# Fitting a helical minibinder to a HAD family hydrolase

The site on this HAD family hydrolase poses a mixed chemical problem. Its loops present acidic side chains and exposed backbone, which are costly to strip of water, alongside aromatic and aliphatic groups that favor burial. A binder, here a helical miniprotein of 74 residues, has to accommodate both.

Every structure here, and every gain, loss or lack of change, is estimated by computation rather than measured.

Target sequence: MNIYFDVDYTLIAMDGTLRPHTKETFSRLIDDGHKIYIWSGVGDRSTDIDRLKLSKYVSGVFVKPLTDFEVGLTRFEVDPIPDFVVDDHREIVEHFGGIHIEPLYFRSSNDEQMKSLYEAVFEFSECGKSAHRGFKKKPEKGLDF

Starting binder sequence: QLQELHRRARREGVAFVQQIRREGGVSGAEFREHMRAVKAEFEKVVAKNPEYEVQAPHMYRRFYDAILYVVRQQ

Predicted structure:
């Protein structure tokens, strides 16, 4: 799957500290055959990805649409289309499907959310669903209400 | 300009959080004063760069929620 991660409060806290277990989780997701993408409403975060030494895991970096998500994919030239989104912003997760992750506002060495995320991605890739509390299934197309 | 404002707001937010934790809280007036100053900086950026009219309010809301989270933990 092409998995898109938000940056602020998903991967990094306010002080720029990387969320615990991020590199391990990215390595495991890649070993399972997934591709990892980064996007942010702030802009191109490549400098932060380099600073955090995440570049070897990341297949692309994009600007994230904040409204009108499908138009925004075209406008910001997001490619490939997200298969699974990890974000603390509920609306974008509901639109694309994925995990609404608990925000990491300030550093916490006890945060286990990246480990829980890995298990949810594994469940989804096996069964098409997950028991993770933040799991959101992408809406089915072809049925208008 | 938006990324530079974002970095500065993070630094100032971290300093404010550290103060709140040292003092065991913050008054509602102090909280509102800090957030008003942050909001004014984002508004200045939008006035100079109208292309940020969606992004800047979103970033401000995220900072507000992050600081409020710390305040509520005290």
């Amino acid at each position: 799957m092409n998995i898109y991660f938000d940056v602020d409060y998903t991967l990094i806290a306010m002080d720029g500290t990387l969320r615990p277990h991020t590199k391990e989780t990215f390595s495991r997701l890649i070993d399972d055959g997934h591709k990892i993408y980064i996007w942010s409403g702030v802009g191109d975060r490549s400098t932060d990805i380099d600073r955090l030494k995440l570049s070897k895991y990341v297949s692309g970096v994009f600007v994230k649409p904040l409204t009108d998500f499908e138009v925004g994919l075209t406008r910001f030239e997001v490619d490939p289309i997200p298969d699974f989104v990890v974000d603390d912003h509920r609306e974008i997760v509901e639109h694309f499907g994925g995990i609404h992750i608990e925000p990491l506002y300030f550093r916490s060495s006890n945060d286990e959310q990246m480990k829980s995320l890995y298990e949810a991605v594994f469940e989804f890739s096996e069964c098409g669903k997950s028991a993770h509390r933040g799991f959101k299934k992408k809406p089915e197309k072809g049925l208008d209400f | 300009q938006l990324q530079e404002l974002h970095r500065r707001a993070r630094r100032e937010g971290v300093a404010f959080v550290q103060q709140i934790r040292r003092e065991g809280g913050v008054s509602g007036a102090e909280f509102r004063e800090h957030m008003r100053a942050v909001k004014a900086e984002f508004e200045k950026v939008v006035a100079k760069n109208p292309e940020y009219e969606v992004q800047a309010p979103h970033m401000y809301r995220r900072f507000y929620d992050a600081i409020l989270y710390v305040v509520r933990q005290q």

Each candidate carries mutations to the parent, meaning the best binder design so far, and is judged against that parent.

## p.Arg62Tyr and p.Ala66Leu

In binder helix 3, Arg62 forms a salt bridge with target Asp88 and lies against Tyr9, while Ala66 touches target Tyr9 and Tyr105. Replacing them with tyrosine and leucine is predicted to be severely damaging. No reliable bound arrangement emerges, so there are no new contacts to interpret. Crowding or the lost charge could be responsible.

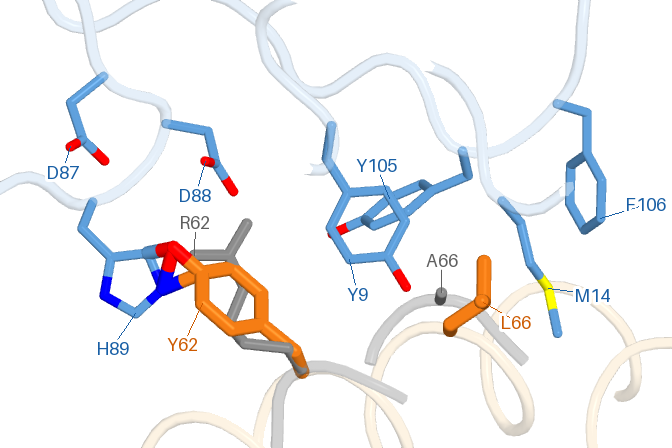
Binder mutations p.Arg62Tyr and p.Ala66Leu near target Tyr9, Asp88 and Tyr105, with old side chains gray, new ones orange and target residues blue. These views use one predicted model apiece and draw its polar contacts as dashes; the text follows the consensus of the predictions, so the two can differ.

## p.Gln3His and p.Val14Met

In helix 1, binder Gln3 touches target Val42 and hydrogen-bonds to the Asp44 backbone; binder Val14 rests on target Met14 and Asp15. This candidate is predicted to bind worse. The methionine extends to target Phe106, but the histidine keeps only the Val42 contact. Either mutation could account for the decline, and neither is kept.

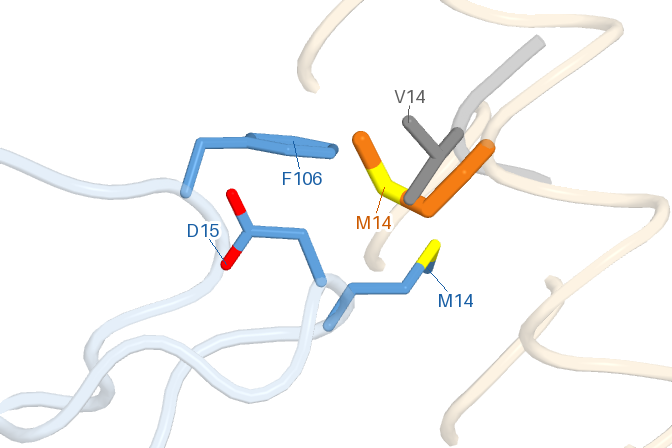
Binder p.Val14Met beside target Met14, Asp15 and Phe106.

## p.Arg62Lys and p.Phe63Ile

Binder Arg62 pairs with target Asp88, and its neighbor Phe63 leans on target Met14. The two mutations together are predicted to be advantageous, making this the new parent.

Lys62 bridges target Asp6 and Asp88 and adds hydrogen bonds with Asp8 and Tyr9, while Ile63 keeps the Met14 contact. Lysine's compact ammonium group may fit among the carboxylates more easily than arginine's broad guanidinium, although the smaller residue at 63 could also contribute.

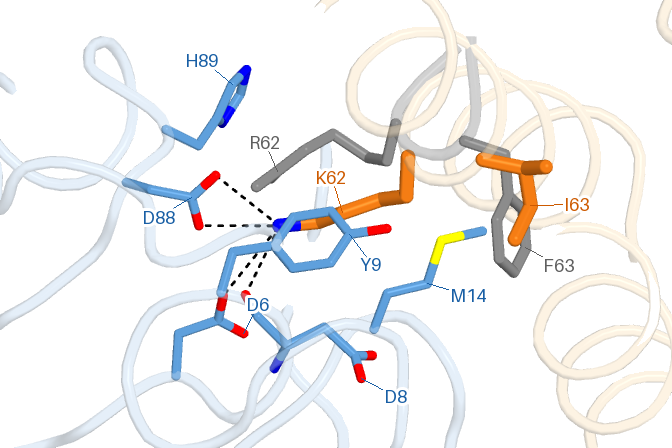
Mutations p.Arg62Lys and p.Phe63Ile with target Asp6, Asp8, Tyr9, Met14 and Asp88.

## p.Gly13Tyr and p.Val17Leu

On helix 1, binder Gly13 only grazes target Met14, and Val17 meets target Phe106. With both enlarged, the candidate is predicted to bind far worse. It cannot be placed on the target with confidence; perhaps this helix face lacks room for the added bulk.

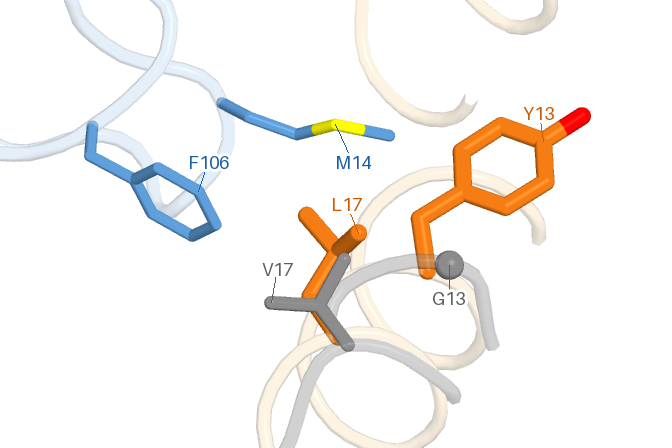
Mutations p.Gly13Tyr and p.Val17Leu near target Met14 and Phe106.

## p.Tyr69Ser and p.Gln73Ser

Near the end of helix 3, binder Tyr69 lies against target Tyr105, whereas Gln73 has no consistent partner. The double serine substitution is predicted to be damaging. Ser69 hardly reaches target Tyr105 and Phe106, and binder Asp65 also loses Tyr105. Lost aromatic packing is a plausible cause, as is serine's weak preference for helices.

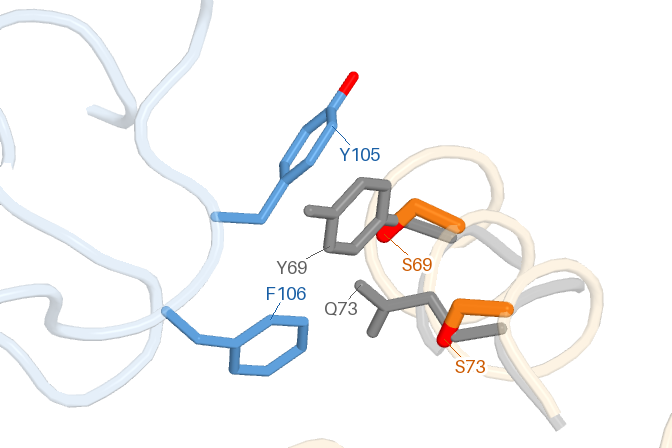
Mutations p.Tyr69Ser and p.Gln73Ser with target Tyr105 and Phe106.

## p.Gln3Glu and p.Ala66Trp

Binder Gln3 bonds to the backbone of target Asp44, and in this parent Ala66 sits against target Met14, Tyr105 and Phe106. Much worse binding is predicted for the pair, with no dependable model of the complex. Tryptophan probably overfills the space around alanine, and glutamate may be unwelcome near target Asp44.

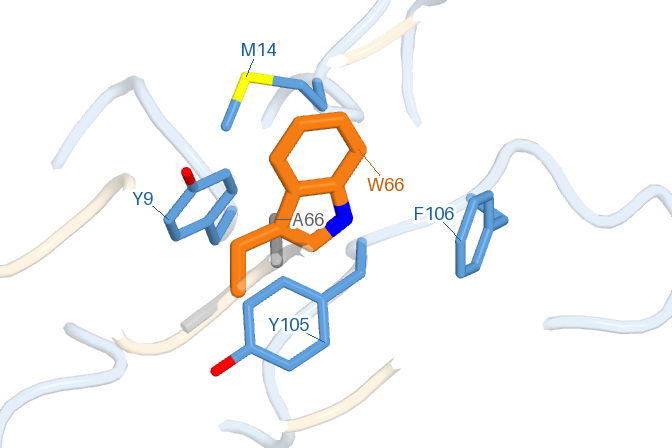
Mutation p.Ala66Trp among target Tyr9, Met14, Tyr105 and Phe106.

## p.Ala66Ile and p.Val70Trp

Binder Ala66 faces that same hydrophobic cluster, and Val70, one turn along, touches target Phe106. These mutations are predicted to be strongly damaging. Ile66 gains target Tyr9 but loses Phe106, which Trp70 still contacts. Meanwhile binder Lys62 loses its bonds to target Asp6 and Asp8, suggesting that added bulk shifts the helix at the expense of polar contacts elsewhere.

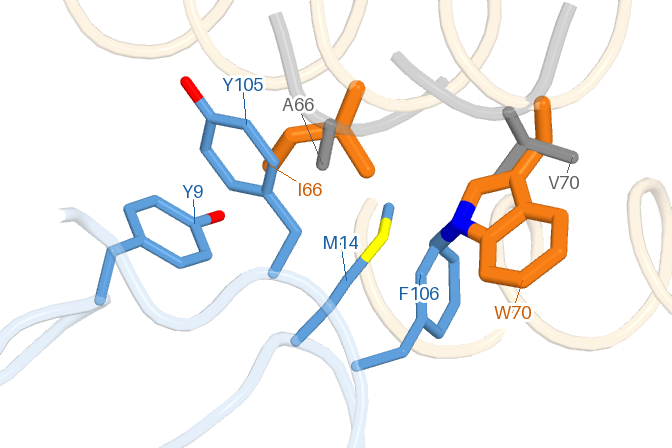
Mutations p.Ala66Ile and p.Val70Trp beside target Tyr9, Met14, Tyr105 and Phe106.

## p.Gln3Leu and p.Ala66Pro

Binder Gln3 contacts target Val42 and Asp44, while Ala66 contacts target Met14, Tyr105 and Phe106. The candidate is predicted to bind better and becomes the parent.

Pro66 keeps alanine's partners and adds target Tyr9. Binder Arg10 gains target Tyr9 and a bond to the Ala13 backbone, although Leu3 merely brushes target Val42. Proline usually disturbs helices because it lacks a backbone NH, but its compact ring may suit this hollow. Its contribution is not separated from leucine's.

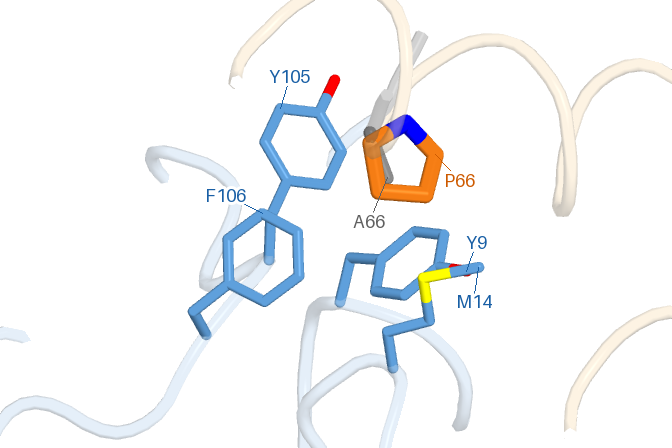
Mutation p.Ala66Pro among target Tyr9, Met14, Tyr105 and Phe106.

## p.Ile63Phe and p.Pro66Ala

Binder Ile63 now only skims target Met14, while Pro66 touches target Tyr9, Met14, Tyr105 and Phe106. Restoring both starting residues is predicted to be highly damaging. Ala66 retains just Tyr9 and Tyr105, and Phe63 makes little contact. The helix seems to sit less snugly against the cluster, though either reversal may contribute.

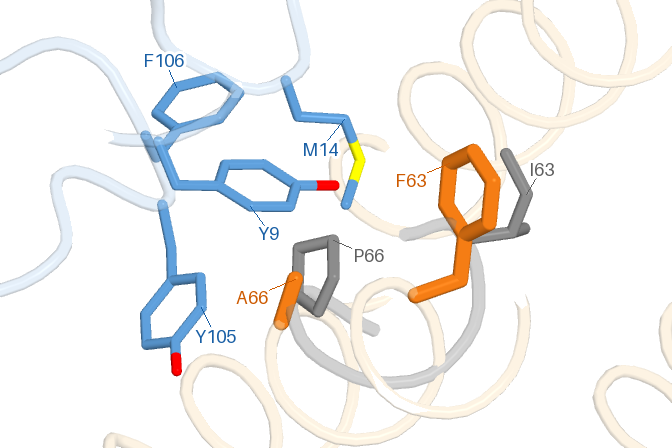
Mutations p.Pro66Ala and p.Ile63Phe with target Tyr9, Met14, Tyr105 and Phe106.

## p.Val17Trp and p.Gln55Val

Binder Val17 rests on target Phe106, and Gln55, in helix 3, hydrogen-bonds to the backbone of target Val42. Predicted binding is far worse after these mutations. Trp17 adds target Met14, but binder Tyr69 loses target Phe106, possibly through crowding. Valine's side chain cannot replace glutamine's hydrogen bond and scarcely reaches target Gly41 and Leu66.

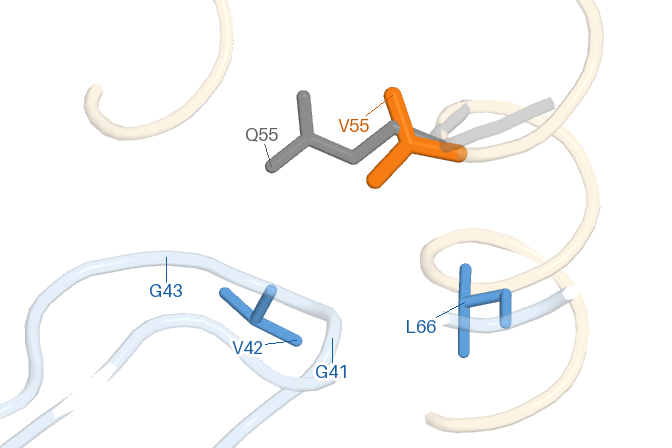
Mutation p.Gln55Val near target Gly41, Val42, Gly43 and Leu66.

## p.Asp65Glu and p.Pro66Ala

Binder Asp65 touches target Tyr105, next to Pro66 in the hydrophobic cluster. This combination is predicted to bind worse. Glu65 keeps its contact but brings negative charge close to target Asp88, and Ala66 loses target Tyr9. Repulsion and looser packing are both reasonable explanations.

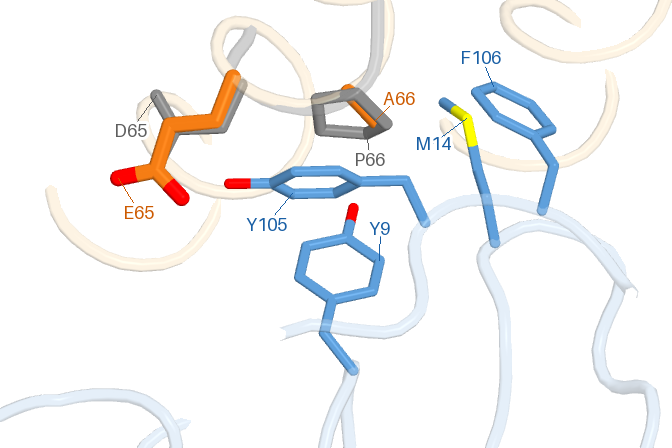
Mutations p.Pro66Ala and p.Asp65Glu beside target Tyr9, Met14, Tyr105 and Phe106.

## p.Arg7Asp and p.Pro66Tyr

Binder Arg7, in helix 1, forms a salt bridge with target Asp48; Pro66 contacts target Tyr9 and the rest of the cluster. The substitutions are predicted to be very damaging. Asp7 finds no lasting partner, and Tyr66 misses target Tyr9. Charge reversal and an oversized ring may each be costly.

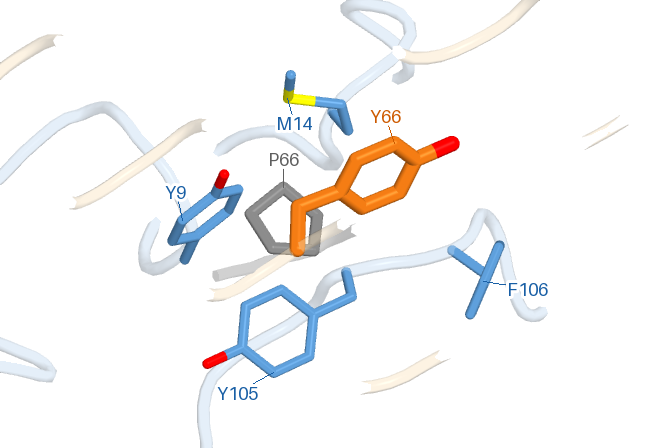
Mutation p.Pro66Tyr among target Tyr9, Met14, Tyr105 and Phe106.

## p.Arg7Lys and p.Gln55Phe

Binder Arg7 pairs with target Asp48, and Gln55 bonds to the target's Val42 backbone. Changing both is predicted to be damaging. Lys7 loses the salt bridge despite keeping the charge. Phe55 meets target Val63, Leu66 and Phe76, but this packing apparently fails to repay the lost polar interactions.

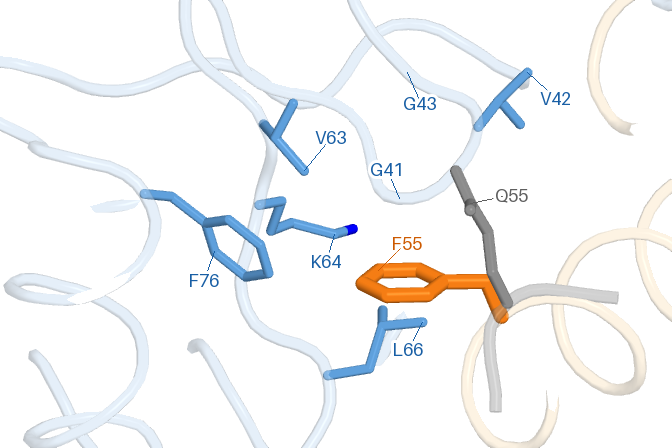
Mutation p.Gln55Phe with target Val42, Val63, Leu66 and Phe76.

## p.His6Tyr and p.His58Tyr

Binder His6, in helix 1, touches target Val42, and His58, in helix 3, lies against target Gly41, Val42 and Leu66. Tyrosine at both positions is predicted to be advantageous, and the pair is carried forward.

The rings preserve those contacts, while Tyr6 hydrogen-bonds to target Asp8 and Tyr58 to target Lys64. Tyrosine's longer reach probably brings a hydroxyl to these charged partners without sacrificing packing.

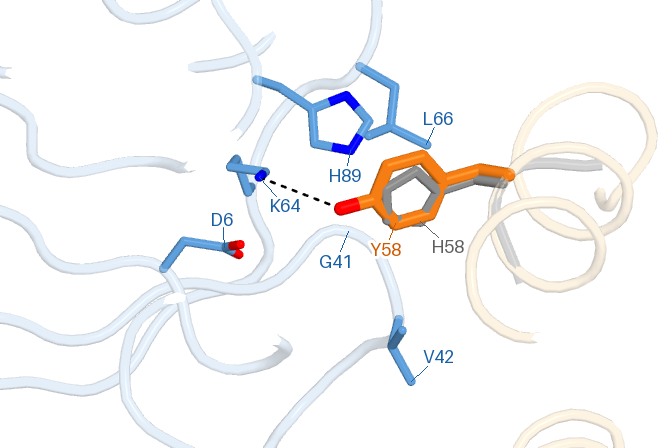
Mutation p.His58Tyr beside target Gly41, Val42, Lys64 and Leu66.

## p.Gly13Ile and p.Tyr58His

Binder Gly13 lies at the fringe of target Met14, and Tyr58 bonds to target Lys64. The resulting candidate is predicted to bind much worse. His58 gives up target Lys64 and Val42. Ile13 engages target Met14, but binder Ile67 loses that residue and Pro66 loses target Phe106. Filling the space beside glycine may displace existing contacts, compounding the losses at 58.

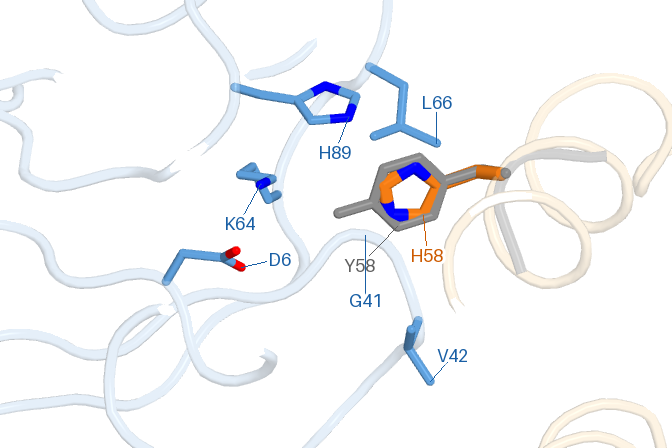
Mutation p.Tyr58His beside target Gly41, Val42, Lys64 and Leu66.

## p.Arg10Tyr and p.Lys62Leu

Binder Arg10 forms a salt bridge with target Asp8 and bonds to the backbone of Ala13 and Met14; binder Lys62 bridges target Asp6 and Asp88. Removing both charges is predicted to be tolerated, with binding about unchanged, and the parent stays.

Tyr10 keeps the Met14 backbone bond, and Leu62 still lies against target Asp8 and Tyr9. The contacts do not readily explain why losing the salt bridges costs so little. Neutral residues may compensate by shedding water more cheaply and by easing the repulsion between binder Arg10 and target Arg45.

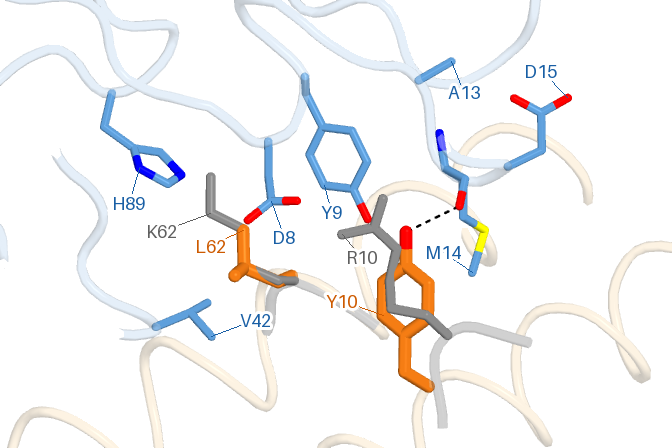
Mutations p.Arg10Tyr and p.Lys62Leu with target Asp8, Tyr9, Ala13 and Met14.

## p.Val17Ala and p.Gln55Asp

Binder Val17 touches target Phe106, and Gln55 now bonds to the backbone of target Gly41 and Val42. With the shorter residues, the candidate is predicted to bind worse. Ala17 still reaches Phe106, but Asp55 loses the backbone bonds, plausibly because a carboxylate cannot donate hydrogen bonds as an amide does. Reduced packing at 17 may also matter.

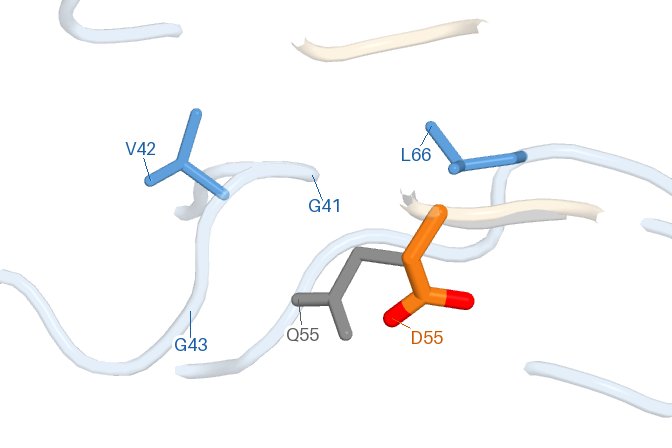
Mutation p.Gln55Asp near target Gly41, Val42, Gly43 and Leu66.

## The resulting design

The best design overall carries p.Gln3Leu, p.His6Tyr, p.His58Tyr, p.Arg62Lys, p.Phe63Ile and p.Ala66Pro. It is predicted to bind far better than the starting binder, and its interface is modelled with confidence.

Final binder sequence: QLLELYRRARREGVAFVQQIRREGGVSGAEFREHMRAVKAEFEKVVAKNPEYEVQAPYMYRKIYDPILYVVRQQ

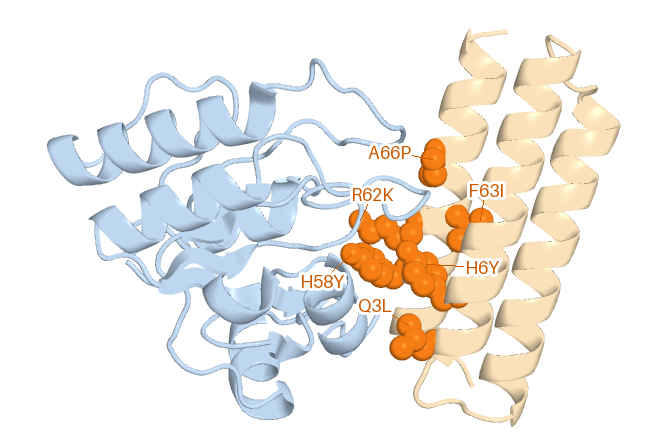
The whole final complex, with the target pale blue, the binder pale orange and side chains that differ from the start as orange spheres.

## What this target wants from a binder

The predictions favor close packing by helices 1 and 3, supported by well-placed hydrogen bonds. Because mutations come in pairs, preferences at single positions remain inferences.

Against target Tyr9, Met14, Tyr105 and Phe106, they favor a compact residue at binder position 66, with proline preferred and alanine next. Around it, the favored binder has Ile63, aromatic Tyr69, tiny Gly13 and valines at 14, 17 and 70.

At the polar parts of the site, they favor an amide at binder position 55 for the target's Gly41 and Val42 backbone, tyrosines at 6 and 58 for target Asp8 and Lys64, and arginine at 7 for target Asp48. Binder Lys62 suits the acidic pocket, but its charge appears dispensable when leucine replaces it alongside Tyr10.

The changes to avoid are bulk at binder positions 13, 17 and 66, loss of the amide at 55 or the ring at 69, and a longer acid at 65 near target Asp88. A new hydrophobic contact often comes with worse predicted binding when existing contacts are lost in exchange.